# Mutating a minibinder against a copper-binding protein

The target was a copper-binding protein from Alphaproteobacteria.

Target sequence: MTEPKRKSRMMRKFMMAAAISAFSTVALAQTAPVDGQITKIDQAQGKITLKHGPIKNLDMDGMTMVFAVAEPAMLKAVKVGDKVKFEADRVNGRLTVTMIAKAN

Starting binder sequence: SLSIKERLILILENDEKLDKFLEIYETGLREQIAGLSPKIAEQLDKAVESGSDEDVDALIEEVRNHDDEAELNYILWYAEQASPELAEFLKAQQ

Computed backbone of the complex, before any changes:
């Protein structure tokens, strides 16, 4: 005598499977100041090159990298060679400096 | 360890990795670098449009002679973020 073993209960389990994703987006939303030094400024194109420490919200190691700037006025307050603290994030998918100030 | 230029050239000189990189360029990187890295973007567009060895060689030469390594670093970082395959390939070269 054989009994039905896995008809309804196993099919309900499989039909109730849910997709769960995007768990780490909360950590990527936070920005924090990063140490850097300005190696190049291009005011006409609105870009800045920074030798910087790690940027946690971008999962980026310390390197020298080009960034867009959120506002052109940011470039007027700094010059090549300045040590700065800055924040960067993706703005429309592009790496962008969102805050920059000379370091003390 | 390998320089920024050496790492990018390793990708461009490997047929399989080059194909993956050009796909990444077309699907996202082009928009990111059009205003930031116009000289590299021009050579990338030529390589994608023609698919010729001549244009790929010109792209490699542009990378080799590119003055602004920070622009190359943006490109390299983007590619590694977009492709675990490219990230693992470069990691294996160290």
């Amino acid at each position: 005598m054989t009994e039905p073993k896995r008809k309804s209960r196993m099919m309900r389990k499989f039909m109730m499977a849910a997709a769960i994703s995007a768990f780490s987006t909360v950590a990527l939303a936070q920005t924090a100041p990063v140490d850097g030094q300005i190696t190049k400024i291009d005011q006409a194109q609105g870009k800045i090159t920074l030798k910087h420490g790690p940027i946690k919200n971008l999962d980026m190691d310390g390197m020298t990298m080009v960034f867009a700037v959120a506002e052109p006025a940011m470039l007027k307050a700094v010059k090549v060679g300045d040590k700065v603290k800055f924040e960067a994030d993706r703005v429309n998918g592009r790496l962008t400096v969102t805050m920059i100030a000379k370091a003390n | 360890s390998l320089s920024i230029k050496e790492r990018l050239i390793l990708i461009l000189e490997n047929d399989e990795k080059l194909d993956k990189f050009l796909e990444i360029y077309e699907t996202g990187l082009r928009e990111q670098i059009a205003g930031l890295s116009p000289k590299i973007a021009e050579q990338l567009d030529k390589a994608v449009e023609s698919g010729s060895d001549e244009d790929v060689d010109a792209l490699i030469e542009e990378v080799r002679n590119h003055d602004d390594e920070a622009e190359l670093n943006y490109i390299l970082w983007y590619a590694e973020q977009a492709s675990p395959e490219l990230a693992e390939f470069l990691k294996a070269q160290q």

All structures and binding outcomes described here were predicted by computation, not measured.

## Q32V and G35E

In binder helix 3, Q32 lay against target R94 and hydrogen-bonded to its backbone, while G35 grazed target Q45 and K47. Mutating them to valine and glutamate was predicted to strengthen binding, and this mutant became the parent sequence, the basis for further mutations and comparisons.

V32 still touched R94, E35 formed salt bridges with target K47 and R94, and binder W77 reached target R90. Placing an acid between two basic residues probably helped, although neither mutation was tested alone.

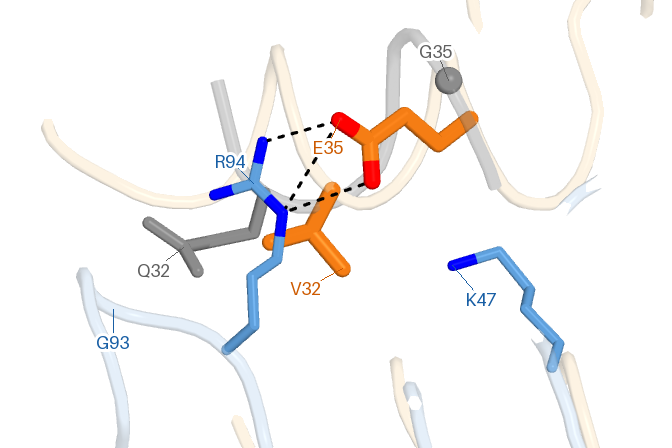
Q32V and G35E near target K47, G93 and R94, with old side chains gray, new ones orange and target residues blue. In every panel, a dashed line is a polar contact in that particular model; some don't hold up in repeat predictions, and the text doesn't count them.

## Y74T

Threonine replaced Y74 of binder helix 6, which had contacted target M65, V66 and L95 and hydrogen-bonded to the L95 backbone. The modelled interface improved, and Y74T was carried forward.

T74 kept the M65 and V66 contacts and hydrogen-bonded to the V66 backbone, while binder Y78 took over both interactions with L95. The smaller residue apparently supplied a well-placed hydroxyl and made room for the tyrosine one turn along.

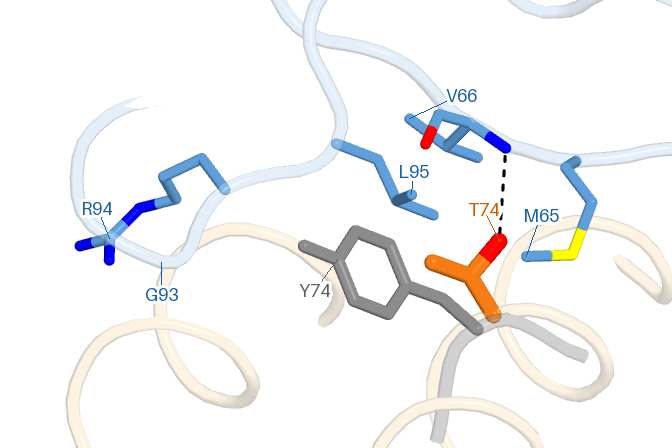
Y74T beside target M65, V66 and L95.

## D68L and N73L

Binder loop residue D68 formed a salt bridge with target K40, and N73 in helix 6 hydrogen-bonded to the backbone of target T64. With leucine at both positions, the mutant ranked far lower and was dropped.

The binder shifted, leaving L68 without a steady partner and L73 only brushing target T64 and M65. Leucine can make neither polar interaction, a likely cause of the combined loss.

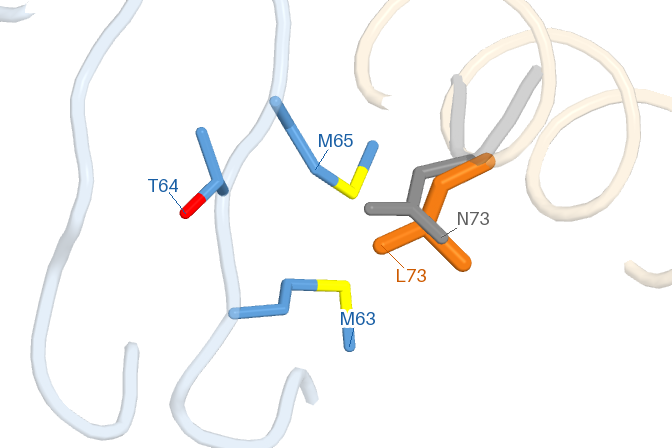
N73L beside target M63, T64 and M65.

## W77Y

W77 in binder helix 6, resting against target M60, M65, R90 and L95, was changed to tyrosine. Predicted affinity hardly moved, so the parent sequence stayed.

Y77 retained all but the R90 contact and added a hydrogen bond to the backbone of target L58. Either aromatic ring seemed able to cover this largely hydrophobic patch.

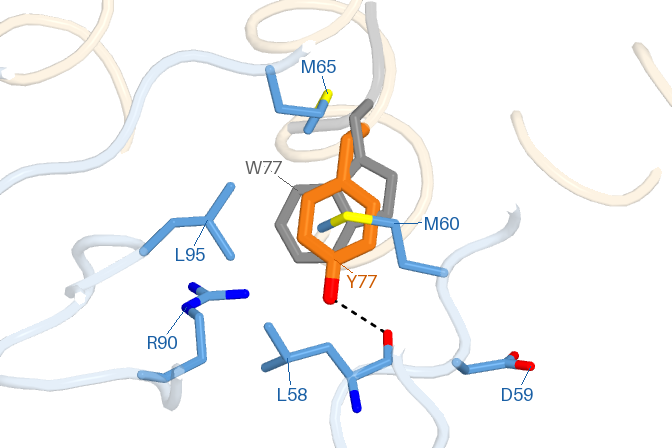
W77Y among target L58, M60, M65, R90 and L95.

## T74F

Binder T74, which touched target M65 and V66 and hydrogen-bonded to the V66 backbone, became phenylalanine. The modelled interface deteriorated sharply, and threonine was retained.

The mutant could not be placed reliably on the target. Bulk alone seemed an incomplete explanation, since tyrosine had been accommodated here. Phenylalanine also lacks the hydroxyl with which threonine and tyrosine can bond to a backbone.

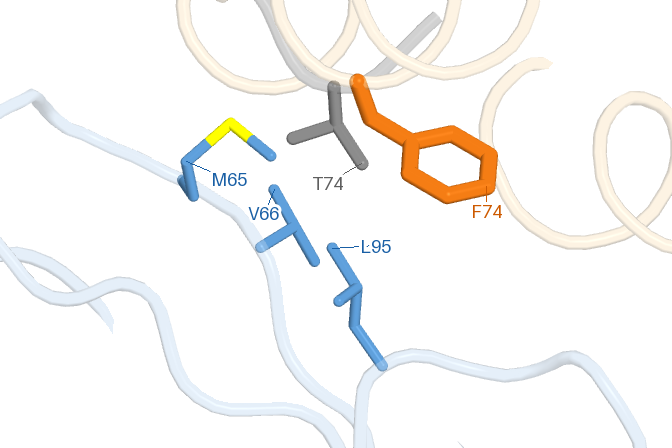
T74F overlaid on the parent pose, with target M65, V66 and L95.

## L36F

Phenylalanine was substituted for L36, a residue of binder helix 3 that leaned on target V66. The mutation was predicted to weaken binding and was not kept.

F36 still met V66, and binder E35 gained contact with target K47, but binder V32 lost its contact with target R94. The larger ring may have disturbed the seating of the helix.

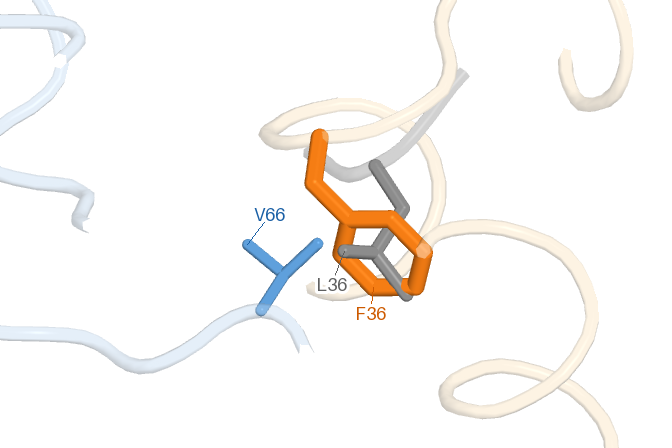
L36F beside target V66.

## E31R and Y78L

E31 in binder helix 3 formed a salt bridge with target R94, while Y78 lay against target L95 and bonded to its backbone. Replacing them with arginine and leucine left the ranking about level, and neither mutation was adopted.

R31 hydrogen-bonded to the backbone of target N92 but sat near the like charge of R94, and L78 only skimmed target R90 and G93. Gains elsewhere may have compensated: the backbone of binder L36 bonded to target K47, and binder W77 reached target L58.

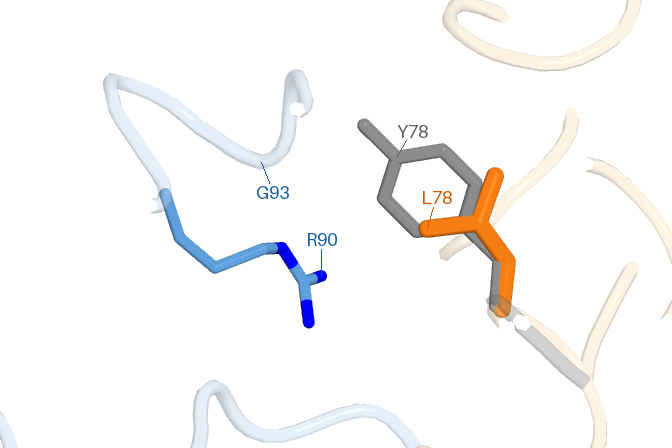
Y78L beside target R90 and G93.

## E31K and E35I

Binder E31 and E35, both salt-bridged to target R94, became lysine and isoleucine. Predicted affinity fell, so both glutamates stayed.

K31 found no lasting partner, I35 rested against R94, and the binder L36 backbone bonded to target K47. Removing both acids around the arginine probably cost more than these contacts returned.

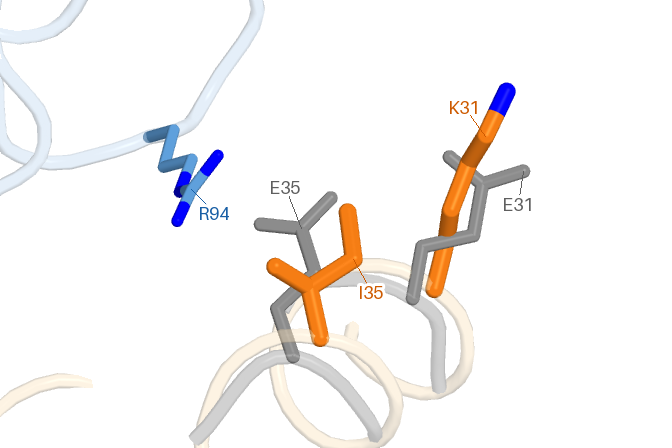
E31K and E35I beside target R94.

## N73W and Y78K

Binder N73 and Y78 hydrogen-bonded to the target backbone at T64 and L95, respectively. Exchanging them for tryptophan and lysine was predicted to diminish binding greatly, and the mutant was discarded.

No dependable binding arrangement emerged. Helix 6 may have lost two anchors at once, but the effect could not be divided between the mutations.

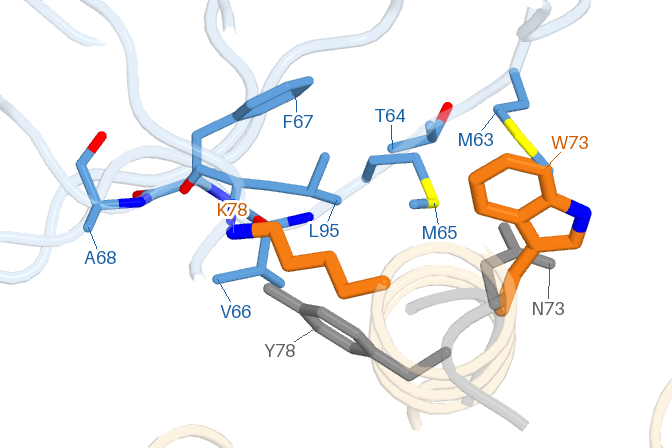
N73W and Y78K overlaid on the parent pose, with target T64, M65, V66 and L95.

## N73Q and W77E

Glutamine lengthened binder N73, the partner of the target T64 backbone, and glutamate replaced W77 against target M60, M65, R90 and L95. This mutant ranked far below the parent sequence and was set aside.

Its position on the target was uncertain. A charge would plausibly be unwelcome on the hydrophobic patch that both aromatic residues had covered, though N73Q may also have contributed.

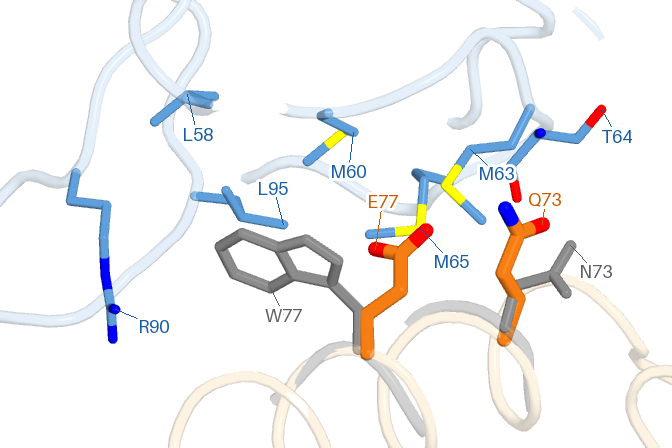
N73Q and W77E overlaid on the parent pose, with target M60, T64, M65, R90 and L95.

## I4A and V32Q

I4 in binder helix 1, which had no steady target contact, became alanine, while V32, lying against target R94, reverted to glutamine. Together they were predicted to boost binding, and both entered the parent sequence.

Q32 hydrogen-bonded to the backbone of target G93, and binder W77 added target L58 to its contacts. A4 remained off the interface. The new hydrogen bond offered the simplest explanation, although an indirect effect of I4A remained possible.

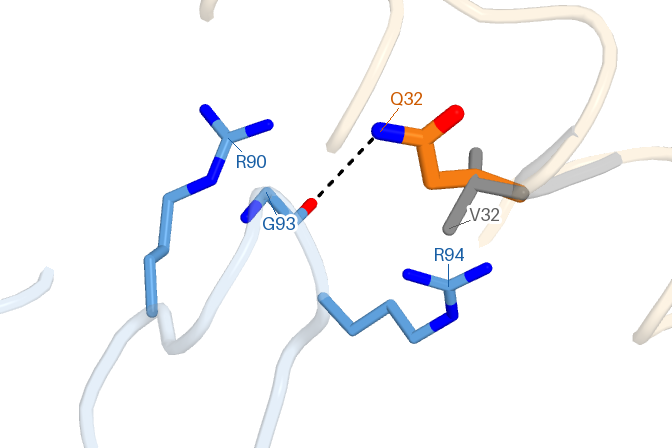
V32Q near target R90, G93 and R94.

## V48M

Methionine replaced V48 in binder helix 4, a position without a regular target partner. The modelled interface was essentially unchanged, and valine stayed.

M48 just reached target K13, probably too lightly to matter.

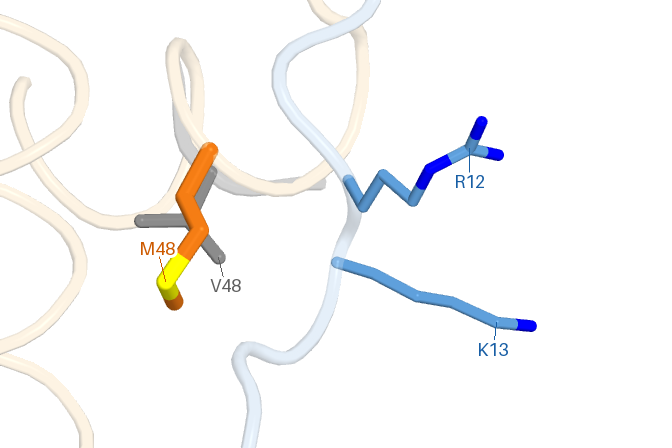
V48M near target R12 and K13.

## Q32E and A87K

Binder Q32, bonded to the target G93 backbone, became glutamate, and A87, off the interface in helix 7, became lysine. Predicted affinity held roughly steady, and the pair was not retained.

E32 lost the hydrogen bond and only grazed target N92, G93 and R94, while K87 formed a salt bridge with target D59. The loss and gain may have cancelled, or both may have been small.

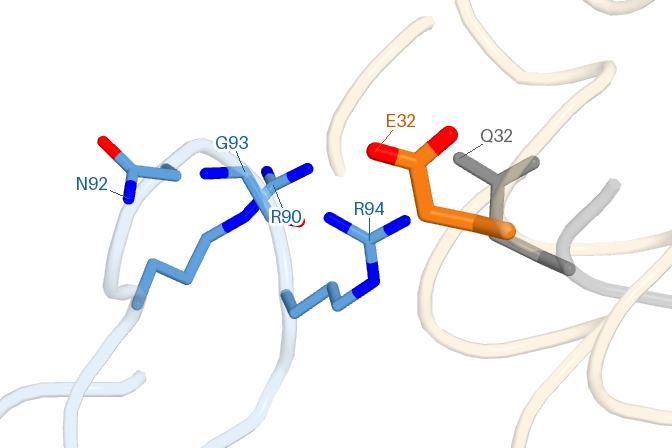
Q32E near target N92, G93 and R94.

## D15L and A70I

D15 in binder helix 2 made no consistent target contact, whereas A70 in helix 6 sat against target T64 and M65. With leucine and isoleucine in their places, predicted affinity fell steeply, and the parent sequence stood.

I70 additionally touched target T49, and the L15 backbone bonded to target R9, but the binder moved and its W77 lost target L58. Isoleucine may have been too bulky for the close approach at position 70, although D15L could share responsibility.

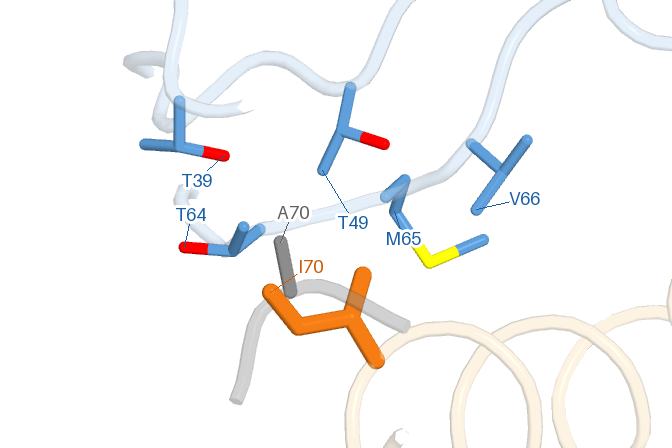
A70I beside target T49, T64 and M65.

## E49Q and G51Q

Glutamine replaced both E49, in binder helix 4 without a steady target partner, and G51, a loop residue that brushed target R9. The mutant ranked alongside the parent sequence and was not carried forward.

Q51 settled against R9, while Q49 remained unengaged. This peripheral contact apparently added little.

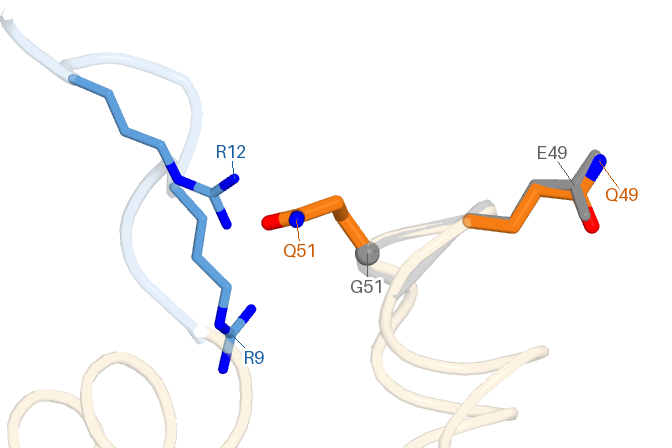
E49Q and G51Q with target R9 and R12.

## Y78Q

Binder Y78, which now contacted target R90, R94 and L95 and bonded to the L95 backbone, was mutated to glutamine. The modelled interface deteriorated, so tyrosine was kept.

Q78 made no stable contact, the binder shifted, and its W77 lost target L58. Binder Q32 gained contact with target R94, and the E35 backbone bonded to target Q45, but these seemingly could not replace the tyrosine's ring and hydroxyl.

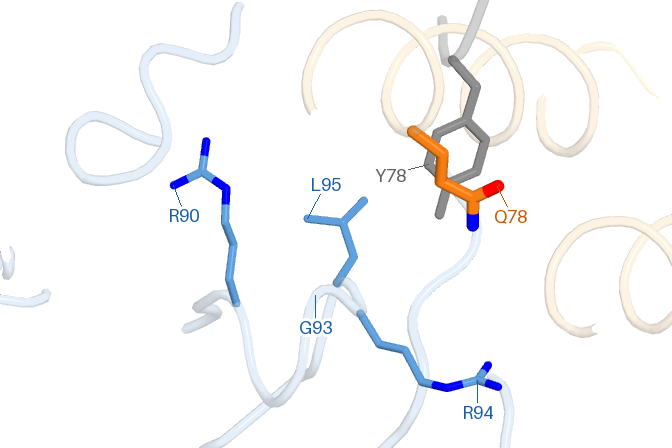
Y78Q near target R90, R94 and L95.

## E71M and T74V

In binder helix 6, E71 lightly touched target V66, while T74 contacted target M65 and bonded to the V66 backbone. Changing them to methionine and valine was predicted to weaken binding severely, and the mutant was rejected.

M71 remained marginal, and V74 touched M65 and V66 without the hydrogen bond. The binder shifted, bringing N73 against target M63 but separating E31, L36 and D68 from target R94, V66 and K40, respectively. Valine resembles threonine in shape, so the missing hydroxyl was the likely cause, though E71M was not tested separately.

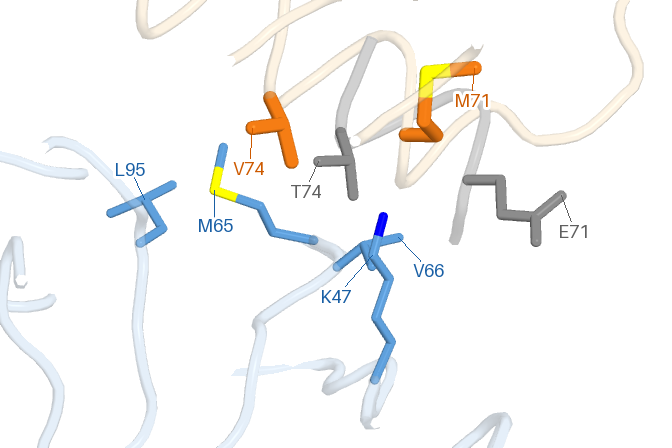
E71M and T74V near target K47, M65 and V66.

## A47I and Y78W

A47, off the interface in binder helix 4, became isoleucine, and tryptophan replaced Y78 against target R90, R94 and L95. The mutant ranked lower, leaving the parent sequence in place.

W78 touched the same residues plus target G93 but lacked the hydrogen bond to L95. The binder moved, and its W77 lost target R90. The larger ring perhaps fitted less well, although an effect of A47I could not be excluded.

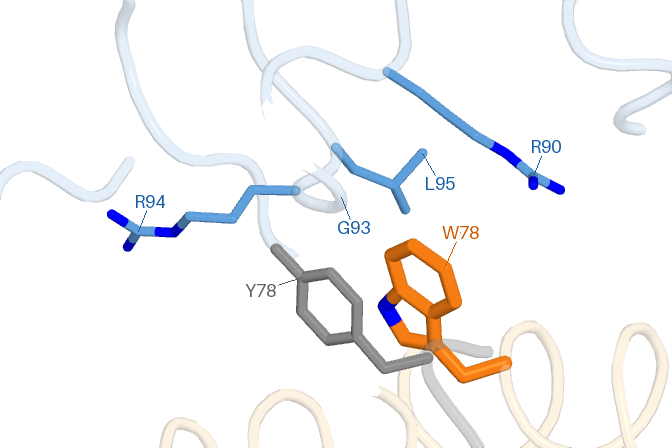
Y78W among target R90, G93, R94 and L95.

## I4A, G35E and Y74T together

The best design overall carried I4A, G35E and Y74T, with position 32 back at glutamine. It ranked far higher than the starting binder, and its interface was predicted with confidence.

Final binder sequence: SLSAKERLILILENDEKLDKFLEIYETGLREQIAELSPKIAEQLDKAVESGSDEDVDALIEEVRNHDDEAELNTILWYAEQASPELAEFLKAQQ

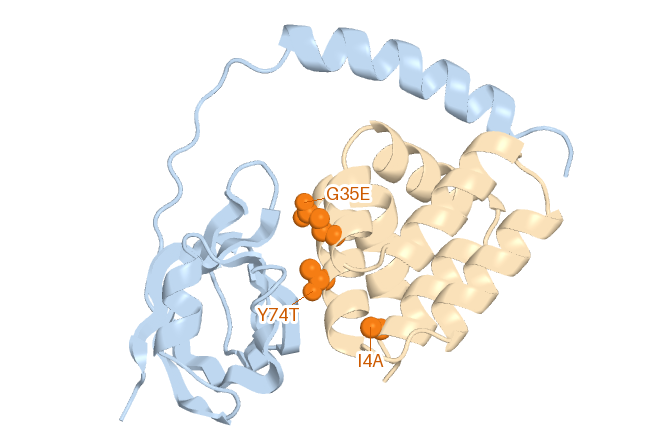
The final complex, with the target pale blue, the binder pale orange and the side chains of I4A, G35E and Y74T as orange spheres.

The predictions favored a binder whose helix 6 combined hydrophobic packing with hydrogen bonds to the target backbone. This meant a small residue at 70 against target T64 and M65, asparagine at 73 for the T64 backbone, and threonine at 74 for the V66 backbone. Tryptophan or tyrosine at 77 covered target M60, M65 and L95, while tyrosine at 78 bonded to the L95 backbone.

Around this core, the predictions favored acids facing basic residues: binder E31 and E35 at target R94, and binder D68 at target K40. Glutamine at 32 reached the target G93 backbone, and leucine at 36 suited target V66.

They disfavored phenylalanine at binder positions 36 and 74 and glutamine at 78. Paired mutations also argued, less directly, against adding bulk at 70, replacing N73, removing the hydroxyl at 74, introducing an acid at 77, or leaving target R94 without an acidic partner.